# Substitutions in an antibody Fv modelled against a zinc ribbon protein

The target is a zinc ribbon domain-containing protein from Bacteroidota, and the sequence used may represent a single domain. The site consists mainly of β-strands, with neighbouring loops, and mixes hydrophobic and charged side chains.

Target sequence: MAEIPENNCPKCNKPTLSPYAKQCRYCGYSWHHLCVAQFKLNHVLQITVRKFFLIGQIIEGEIKEGQRIDLRMLGLNKKPKIEAIEFALYRQDKKAWEEIALGTDILTEDEKQYLKKIDLPKIIEIIS

Starting Fv: VH: EVQLVESGGGLVQPGGSLRLSCAASGFTFSSYGMHWVRQATGKGLEWVSGINVLGQTEYPDSVKGRFTISRENAKNSLYLQMNSLRAGDTAVYYCARDHQEYLAFNGGMDVWGQGTTVTVSS VL: DIQMTQSPSTLSASVGDRVTITCRASQSVNNFFAWYQQKPGKAPKLLIYKASNLYSGVPSRFSGSGSGTEFTLTISSLQPDDFATYYCKQYYYDDTFGQGTKVEIK

This is the structural model for those sequences.
Amino acid sequence: MAEIPENNCPKCNKPTLSPYAKQCRYCGYSWHHLCVAQFKLNHVLQITVRKFFLIGQIIEGEIKEGQRIDLRMLGLNKKPKIEAIEFALYRQDKKAWEEIALGTDILTEDEKQYLKKIDLPKIIEIIS
Amino acid sequence: EVQLVESGGGLVQPGGSLRLSCAASGFTFSSYGMHWVRQATGKGLEWVSGINVLGQTEYPDSVKGRFTISRENAKNSLYLQMNSLRAGDTAVYYCARDHQEYLAFNGGMDVWGQGTTVTVSS
Amino acid sequence: DIQMTQSPSTLSASVGDRVTITCRASQSVNNFFAWYQQKPGKAPKLLIYKASNLYSGVPSRFSGSGSGTEFTLTISSLQPDDFATYYCKQYYYDDTFGQGTKVEIK
Repeated sequence: MAEIPENNCPKCNKPTLSPYAKQCRYCGYSWHHLCVAQFKLNHVLQITVRKFFLIGQIIEGEIKEGQRIDLRMLGLNKKPKIEAIEFALYRQDKKAWEEIALGTDILTEDEKQYLKKIDLPKIIEIIS
Repeated sequence: EVQLVESGGGLVQPGGSLRLSCAASGFTFSSYGMHWVRQATGKGLEWVSGINVLGQTEYPDSVKGRFTISRENAKNSLYLQMNSLRAGDTAVYYCARDHQEYLAFNGGMDVWGQGTTVTVSS
Repeated sequence: DIQMTQSPSTLSASVGDRVTITCRASQSVNNFFAWYQQKPGKAPKLLIYKASNLYSGVPSRFSGSGSGTEFTLTISSLQPDDFATYYCKQYYYDDTFGQGTKVEIK
């Protein structure tokens, strides 16, 4: 089921014109500072006894457990907490590289299936 | 019970081909990377191939171009197609599950089958 | 290609001994490193993964240490069940096993 992403001013709760807005046109409050990192999402993966992982690379900023993943730019009105930070090791042609795996717990099965079907990679924001 | 059972081994002439199968049960097969590892009589372990949860494959130089790993997730099955076989390919071939400590390939091989024997003899 | 060298190749020991096996990688593998035990006619068993993590069900007398290029498997008090061949493996670049260390009864 498709949801319309919500992006209201965190101070006055009035709506913005897009999921990308970082300033309220009504009260002037700006929340650019809440974005602490940009994350290039390359893959999603469910690991049976662990968590649902959003896997990719930090483009800008720093990421810590307890911060939230802003999925609104992907069409989901959710900001799951980062419950775990792990690594995925990929190897090709005798070269190894690591990607960051962000573990989450609150996504429904429908939301997980939605994320598995979207066209990746996409850049998303991590917020405090 | 987590279990891996290999089959398809046998006697084959040099230059011949053979296809090994590995039947998995007791776990969600599609969530794990899988490997083939071989061991010649009286010798050490040699990694032969791997396939991750995304279907990406890897091979050492000794078998690259001759061996092809594949999986059928719907059938809980792993395969190794071996072509252009040589005497040096004679070994017991094990199917092994990747331990999911690191996503994609890597956490060690925590579940192994009992092996199937391949003999390449002229 | 990465080379994995175990020492010693063969080790004679008595029940109760502290046993140490080392493995050297020709280049850094970070902590992407495992130890396996194998008895004749049997498939290998995973003992240690990620250099120092004890796999579930493995007795606590086994421990692993090291990072980068030098790794050690220690058996604090050797038991009769521990006479076997031990293999190290790096899994950073590919999966490369060491040549094995046979632990024999003295």

Heavy- and light-chain residues carry the prefixes H: and L:, target residues have no prefix, and numbering runs sequentially along each chain. Every structure and outcome here comes from a prediction model, and none is a laboratory measurement. Each round is compared with the parent, the best design so far, which is replaced only when a variant improves on it.

## Round 1: H:L103K and H:N106I

With H:L103K and H:N106I, computed binding goes down. In the parent, H:L103 of CDR-H3 nestles among I47, F53, I55 and A88, and its backbone hydrogen-bonds to that of L89. The lysine only grazes E86, the Fv shifts, and contacts with H43 and F87 lapse. Neither residue at H:106 engages the target consistently, so placing a charge in a hydrophobic patch is the likelier cause.

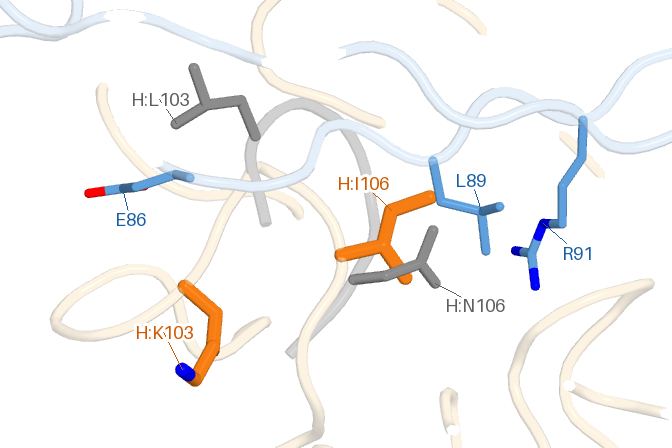
H:L103K and H:N106I near E86, L89 and R91, with the parent laid onto the new pose, old side chains gray, new ones orange and target residues blue. The close-ups each come from a single predicted structure, whose polar contacts are dashed; the text follows the consensus of the predictions, so the two can differ.

## Round 2: L:Y91L, L:Y92H and L:D94K

The CDR-L3 substitutions L:Y91L, L:Y92H and L:D94K are predicted to weaken binding greatly. The parent hydrogen-bonds to R91 through the backbone at L:91 and L:94, while L:Y92 rests against L89 and A96. The model cannot place the variant reliably. A lysine beside R91 may be repelled, although its effect is not isolated.

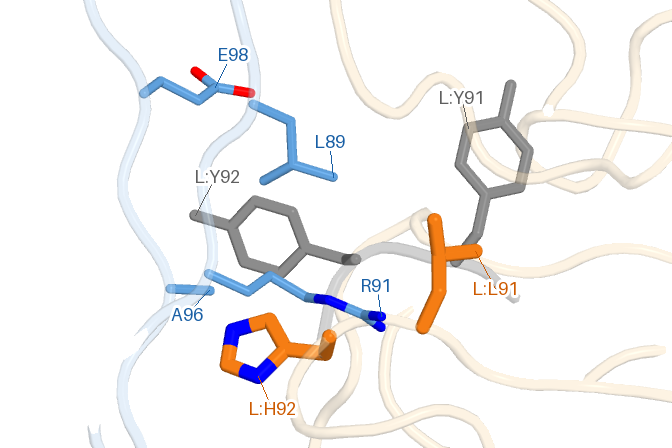
L:Y92H and L:Y91L with L89, R91, A96 and E98.

## Round 3: H:S31W and L:D94Q

H:S31W with L:D94Q makes the modelled interaction weaker. The small H:S31 of CDR-H1 lies at the edge of Q46, I47 and T48, where tryptophan could be too bulky, and glutamine removes a negative charge near R91. The variant's position is too uncertain to test either idea.

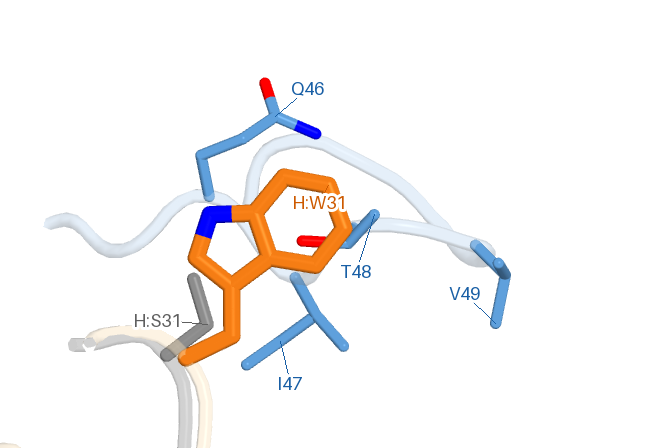
H:S31W beside Q46, I47, T48 and V49, with the variant laid onto the parent's pose.

## Round 4: H:E58W, H:Y102W and H:A104F

The predicted effect of H:E58W, H:Y102W and H:A104F is strongly negative, and no dependable pose emerges. Tryptophan cannot reproduce the salt bridge from H:E58, in CDR-H2, to R91. The other substitutions enlarge side chains already in contact with F87 and Y90, respectively, so crowding may compound the lost charge pair.

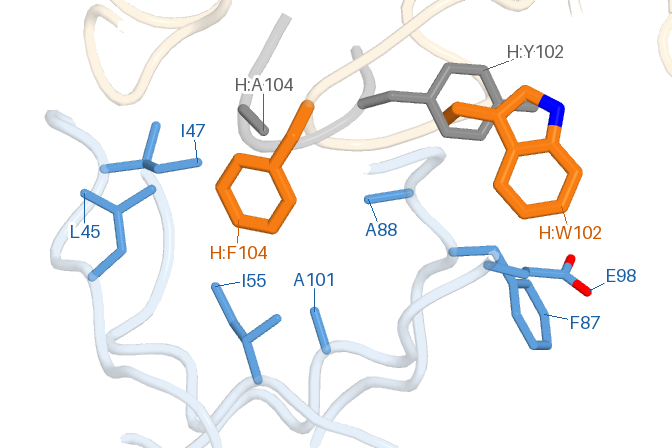
H:A104F and H:Y102W with target residues including L45, I47, F87 and A88.

## Round 5: H:A104Y, L:Y92P, L:D94E and L:D95Y

A variant carrying H:A104Y, L:Y92P, L:D94E and L:D95Y is far less likely to bind, by the model, which finds no clear placement for it. The L:D95 salt bridge to R91 is given up, and a large ring again replaces the alanine against Y90. Proline also removes the tyrosine lying on L89 and A96 and may distort the backbone that holds R91. Any of these could contribute.

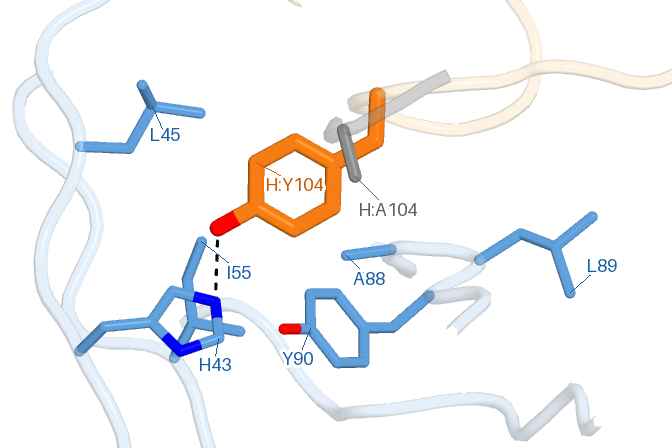
H:A104Y with H43, L45, I55, A88, L89 and Y90.

## Round 6: H:S31M, H:Y102I, H:F105D and L:D94L

Computed binding drops steeply with H:S31M, H:Y102I, H:F105D and L:D94L. The parent sets the rings of H:Y102 and H:F105 against F87 and R91, and both rings are removed. The changes at H:31 and L:94 make polar positions hydrophobic. Aspartate might in principle pair with R91, but the pose is unresolved and offers no evidence that it does.

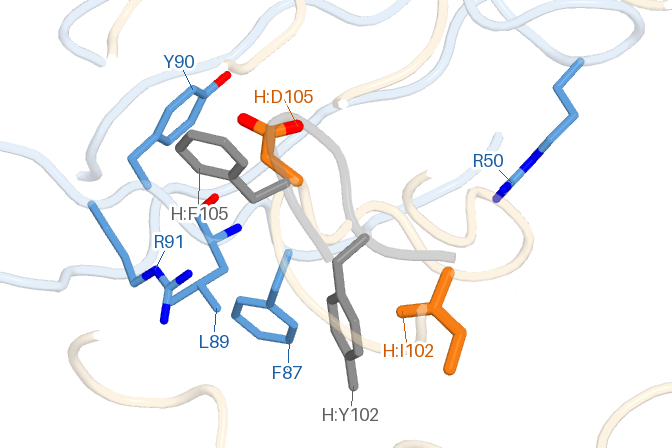
H:Y102I and H:F105D with R50, F87, L89, Y90 and R91.

## Round 7: H:V53Y, L:F32Y, L:Y91L and L:Y93W

Together, H:V53Y, L:F32Y, L:Y91L and L:Y93W are predicted to strengthen binding. In CDR-L1, L:Y32 keeps the phenylalanine's contact with L89 and now reaches and hydrogen-bonds to E98, chemistry that suits a hydrophobic surface bordered by an acid. H:Y53 still meets L45, L:L91 retains the backbone bond to R91, and L:W93 remains peripheral.

H:F105 gains contact with Y90, while H:Y102 leaves F87 and H:L103 leaves I55. The E98 bond is a plausible source of the gain, but credit belongs to the set, which becomes the new parent.

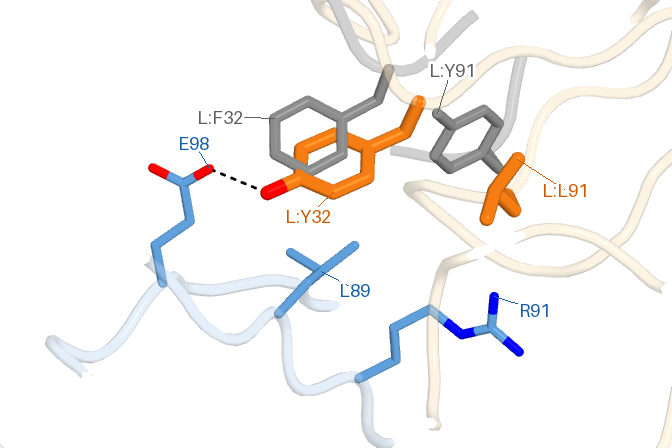
L:F32Y and L:Y91L with L89, R91 and E98.

## Round 8: L:L91S and L:D94S

L:L91S and L:D94S leave computed binding essentially unchanged, and the parent is kept. Both serines preserve the hydrogen bonds to R91. Because these bonds use the main chain, a small side chain can evidently serve. The charge of L:D94 appears dispensable here, so its loss alone is a poor explanation for earlier declines.

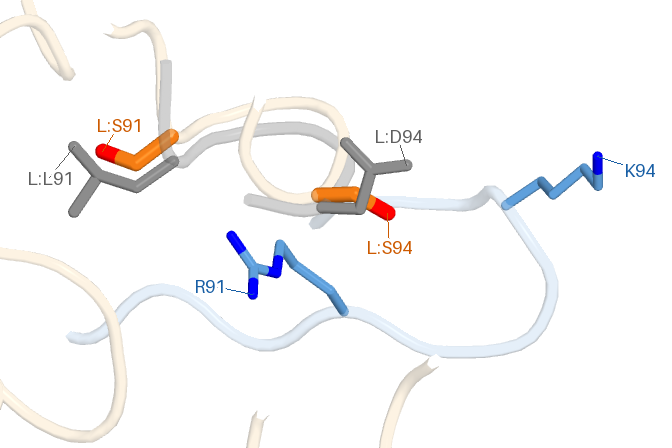
L:L91S and L:D94S with R91 and K94.

## Round 9: H:Q100Y, H:L103K and L:D94Y

The modelled interaction gets much weaker with H:Q100Y, H:L103K and L:D94Y. Lysine again replaces the leucine against I47, F53 and A88, while bulky rings replace H:Q100, next to I47, and L:D94, next to R91. The result agrees with a hydrophobic preference at H:103, though the variant has no trustworthy pose to confirm this.

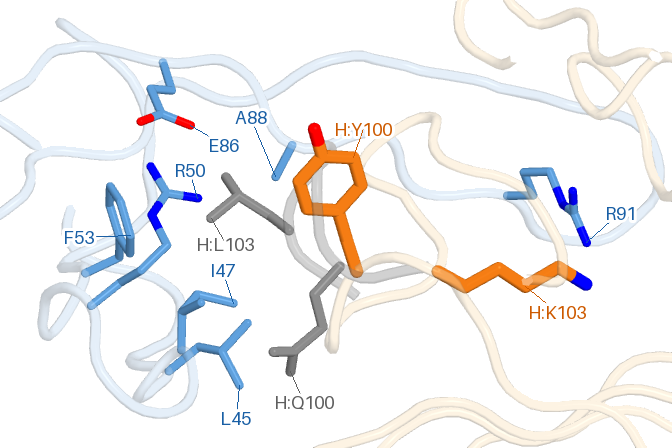
H:L103K and H:Q100Y with target residues including I47, R50, F53 and A88, the variant being laid onto the parent's pose.

## Round 10: H:S31E and H:L54M

Computed binding goes up with H:S31E and H:L54M. Where serine only brushed L45 and Q46, glutamate extends along Q46, I47 and T48 and hydrogen-bonds to both the side chain and backbone of T48. Its length and carboxylate seem well matched to this polar loop. The flexible H:M54 keeps contact with H43 and adds Y90, although H:F105 loses Y90. Both substitutions are carried forward.

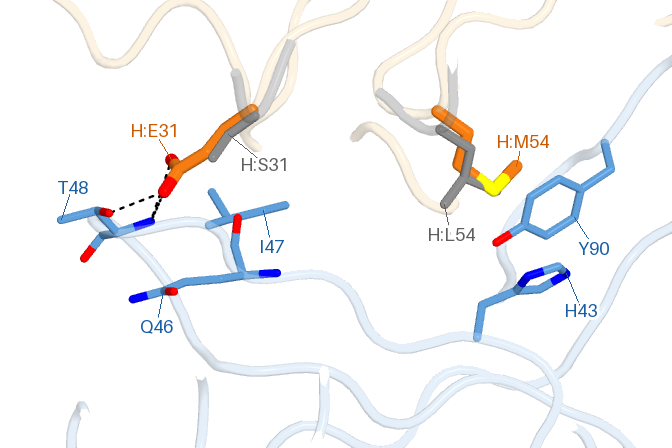
H:S31E and H:L54M with H43, Q46, I47, T48 and Y90.

## Round 11: H:E31L, H:M54T and H:N106Y

For H:E31L, H:M54T and H:N106Y, the predicted effect is negative. Leucine has no side-chain acceptor for T48, threonine is probably too short to span H43 and Y90, and neither holds a lasting target contact. At H:106, tyrosine meets R91 where asparagine met L89, which apparently does not compensate.

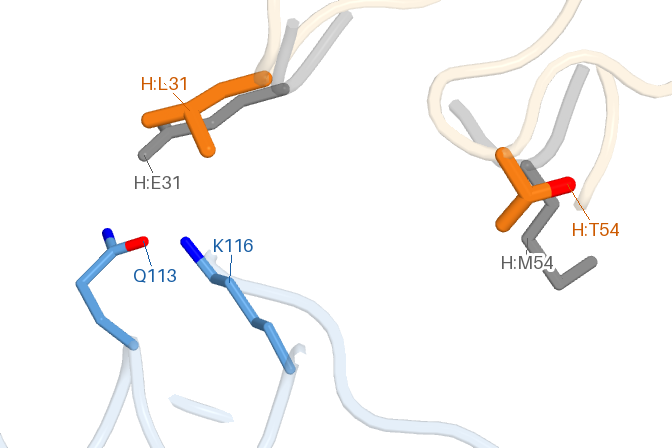
H:E31L and H:M54T with Q113 and K116, the parent being laid onto the new pose.

## Round 12: H:E58Q, H:F105V and L:D94W

H:E58Q, H:F105V and L:D94W make the design less likely to bind, by the model. Glutamine exchanges the R91 salt bridge for neutral hydrogen bonds. H:V105 touches L89, Y90 and R91, whereas the phenylalanine lies against F87 in this parent. L:W94 keeps its backbone bond and, along with L:W93, gains contact with K94. The added contacts do not explain the decline, which may reflect the lost charge pair or aromatic ring.

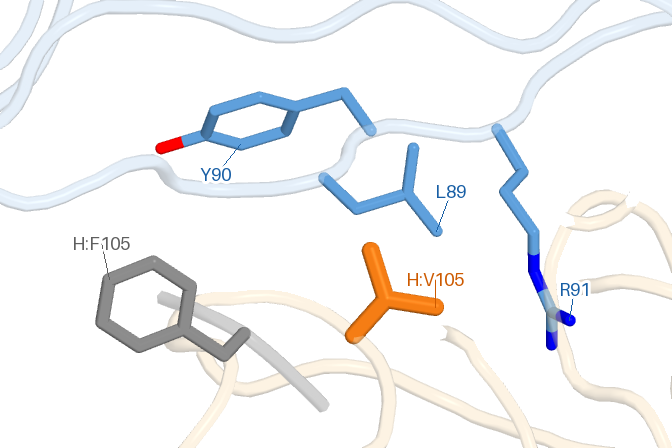
H:F105V with L89, Y90 and R91, the parent being laid onto the new pose.

## Round 13: H:T28P, H:Q100E and L:Y92K

The modelled interaction gets stronger with H:T28P, H:Q100E and L:Y92K, and this variant becomes the parent. H:E100 trades the glutamine's contact with I47 for V49 and R50, hydrogen-bonding to R50 through its backbone. A negative charge near this arginine is plausibly helpful, although H:E100 forms no salt bridge. H:P28, like the threonine, only skims T48. L:K92 loosens the contact with L89 and A96, suggesting that the tyrosine is not essential.

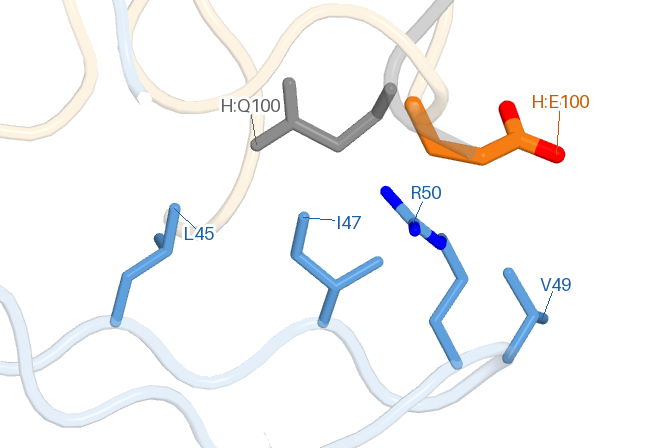
H:Q100E with L45, I47, V49 and R50.

## Round 14: H:E31S, H:L103K, H:A104E and H:F105P

Combining H:E31S, H:L103K, H:A104E and H:F105P is predicted to weaken binding severely. Serine surrenders the H:E31 bonds to T48. H:K103 forms a salt bridge with E86, but leaves F53 and A88 and approaches the like-charged R50. H:E104 scarcely reaches Y90, and H:E100 loses V49 and R50.

H:P105 keeps R91 and adds L89, and new hydrogen bonds join H:Y53 to H43 and H:E101 to the T48 backbone. These gains seem insufficient to offset the disruption of CDR-H1 and CDR-H3.

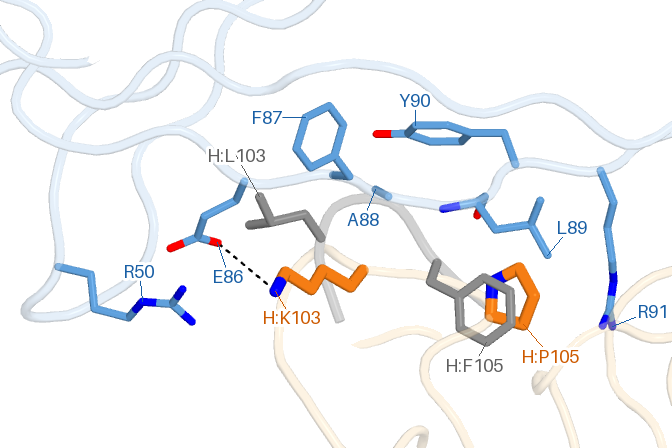
H:L103K and H:F105P with R50 and the stretch from E86 to R91.

## Round 15: H:P28G, H:E101T and L:Y32S

The predicted effect of H:P28G, H:E101T and L:Y32S is large and negative. Threonine abolishes the H:E101 salt bridge to R50, while serine loses E98 and barely reaches L89. Glycine gives up only a marginal contact with T48. Nearby, H:E100 loses V49 and its bond to R50, and H:Y102 displaces H:A104 as a contact of Y90. The lost polar interactions on both chains are the likeliest explanation.

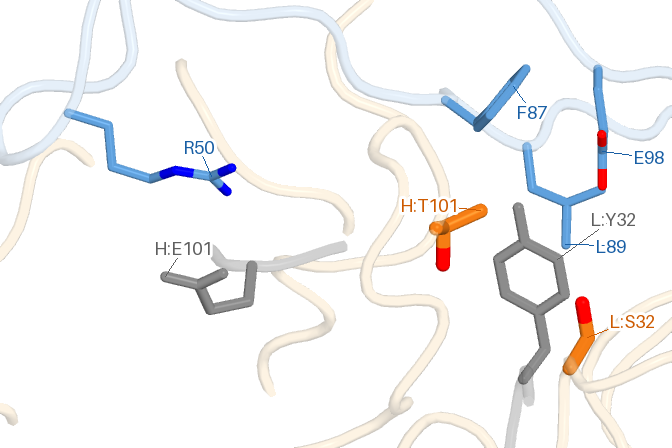
L:Y32S and H:E101T with R50, F87, L89 and E98.

## Round 16: H:P28E, H:L103P and L:D94Y

With H:P28E, H:L103P and L:D94Y, computed binding goes down sharply. Of the leucine's partners F53, E86 and A88, proline retains only A88, and H:E100 sits less closely against R50. H:E28 remains peripheral. L:Y94 keeps the backbone bond to R91 and touches K94, as L:W93 also shifts from A96 to K94. Since proline is uncharged, the result suggests that reach and backbone shape matter at H:103 as well.

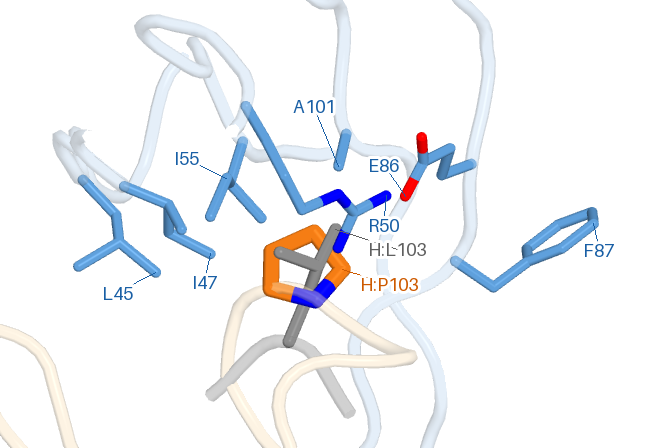
H:L103P with target residues including I47, R50, I55, E86 and F87.

## The final design and what the target favors

The best design is that of round 13, with a confidently modelled interface and much stronger predicted binding than the start. It carries H:T28P, H:S31E, H:V53Y, H:L54M, H:Q100E, L:F32Y, L:Y91L, L:Y92K and L:Y93W.

Final Fv: VH: EVQLVESGGGLVQPGGSLRLSCAASGFPFSEYGMHWVRQATGKGLEWVSGINYMGQTEYPDSVKGRFTISRENAKNSLYLQMNSLRAGDTAVYYCARDHEEYLAFNGGMDVWGQGTTVTVSS VL: DIQMTQSPSTLSASVGDRVTITCRASQSVNNYFAWYQQKPGKAPKLLIYKASNLYSGVPSRFSGSGSGTEFTLTISSLQPDDFATYYCKQLKWDDTFGQGTKVEIK

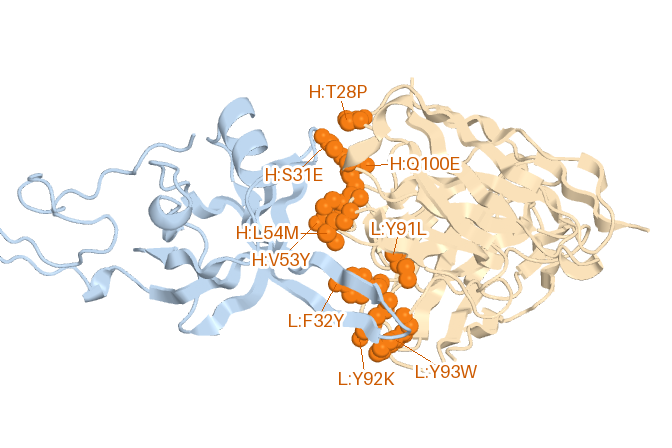
The final complex, with the target pale blue, the Fv pale orange and side chains that differ from the start as orange spheres.

Because every round changes several residues, preferences at single positions are inferences. The predictions favor a hydrophobic centre, with leucine at H:103 against F53 and A88, a small residue at H:104 against Y90, and phenylalanine at H:105. Alongside it, H:Y53 covers L45 and hydrogen-bonds to Y90, and the long H:M54 spans H43 and Y90.

Around this centre, the model favors acids facing the target's basic residues: H:E58 and L:D95 at R91, H:E100 and H:E101 at R50, and the untested framework residue H:D61 at K94. It also favors side chains long enough to reach polar partners, namely glutamate at H:31 for T48 and tyrosine at L:32 for E98. L:91 and L:94 hold R91 through their backbones and tolerate serine.

The predictions argue against lysine or proline at H:103, bulk or charge at H:104, removal of the acids that pair with R50 and R91, and shortening of H:E31, H:M54 or L:Y32. Large rings at L:94 add contact with K94 but appear only in variants with weaker computed binding.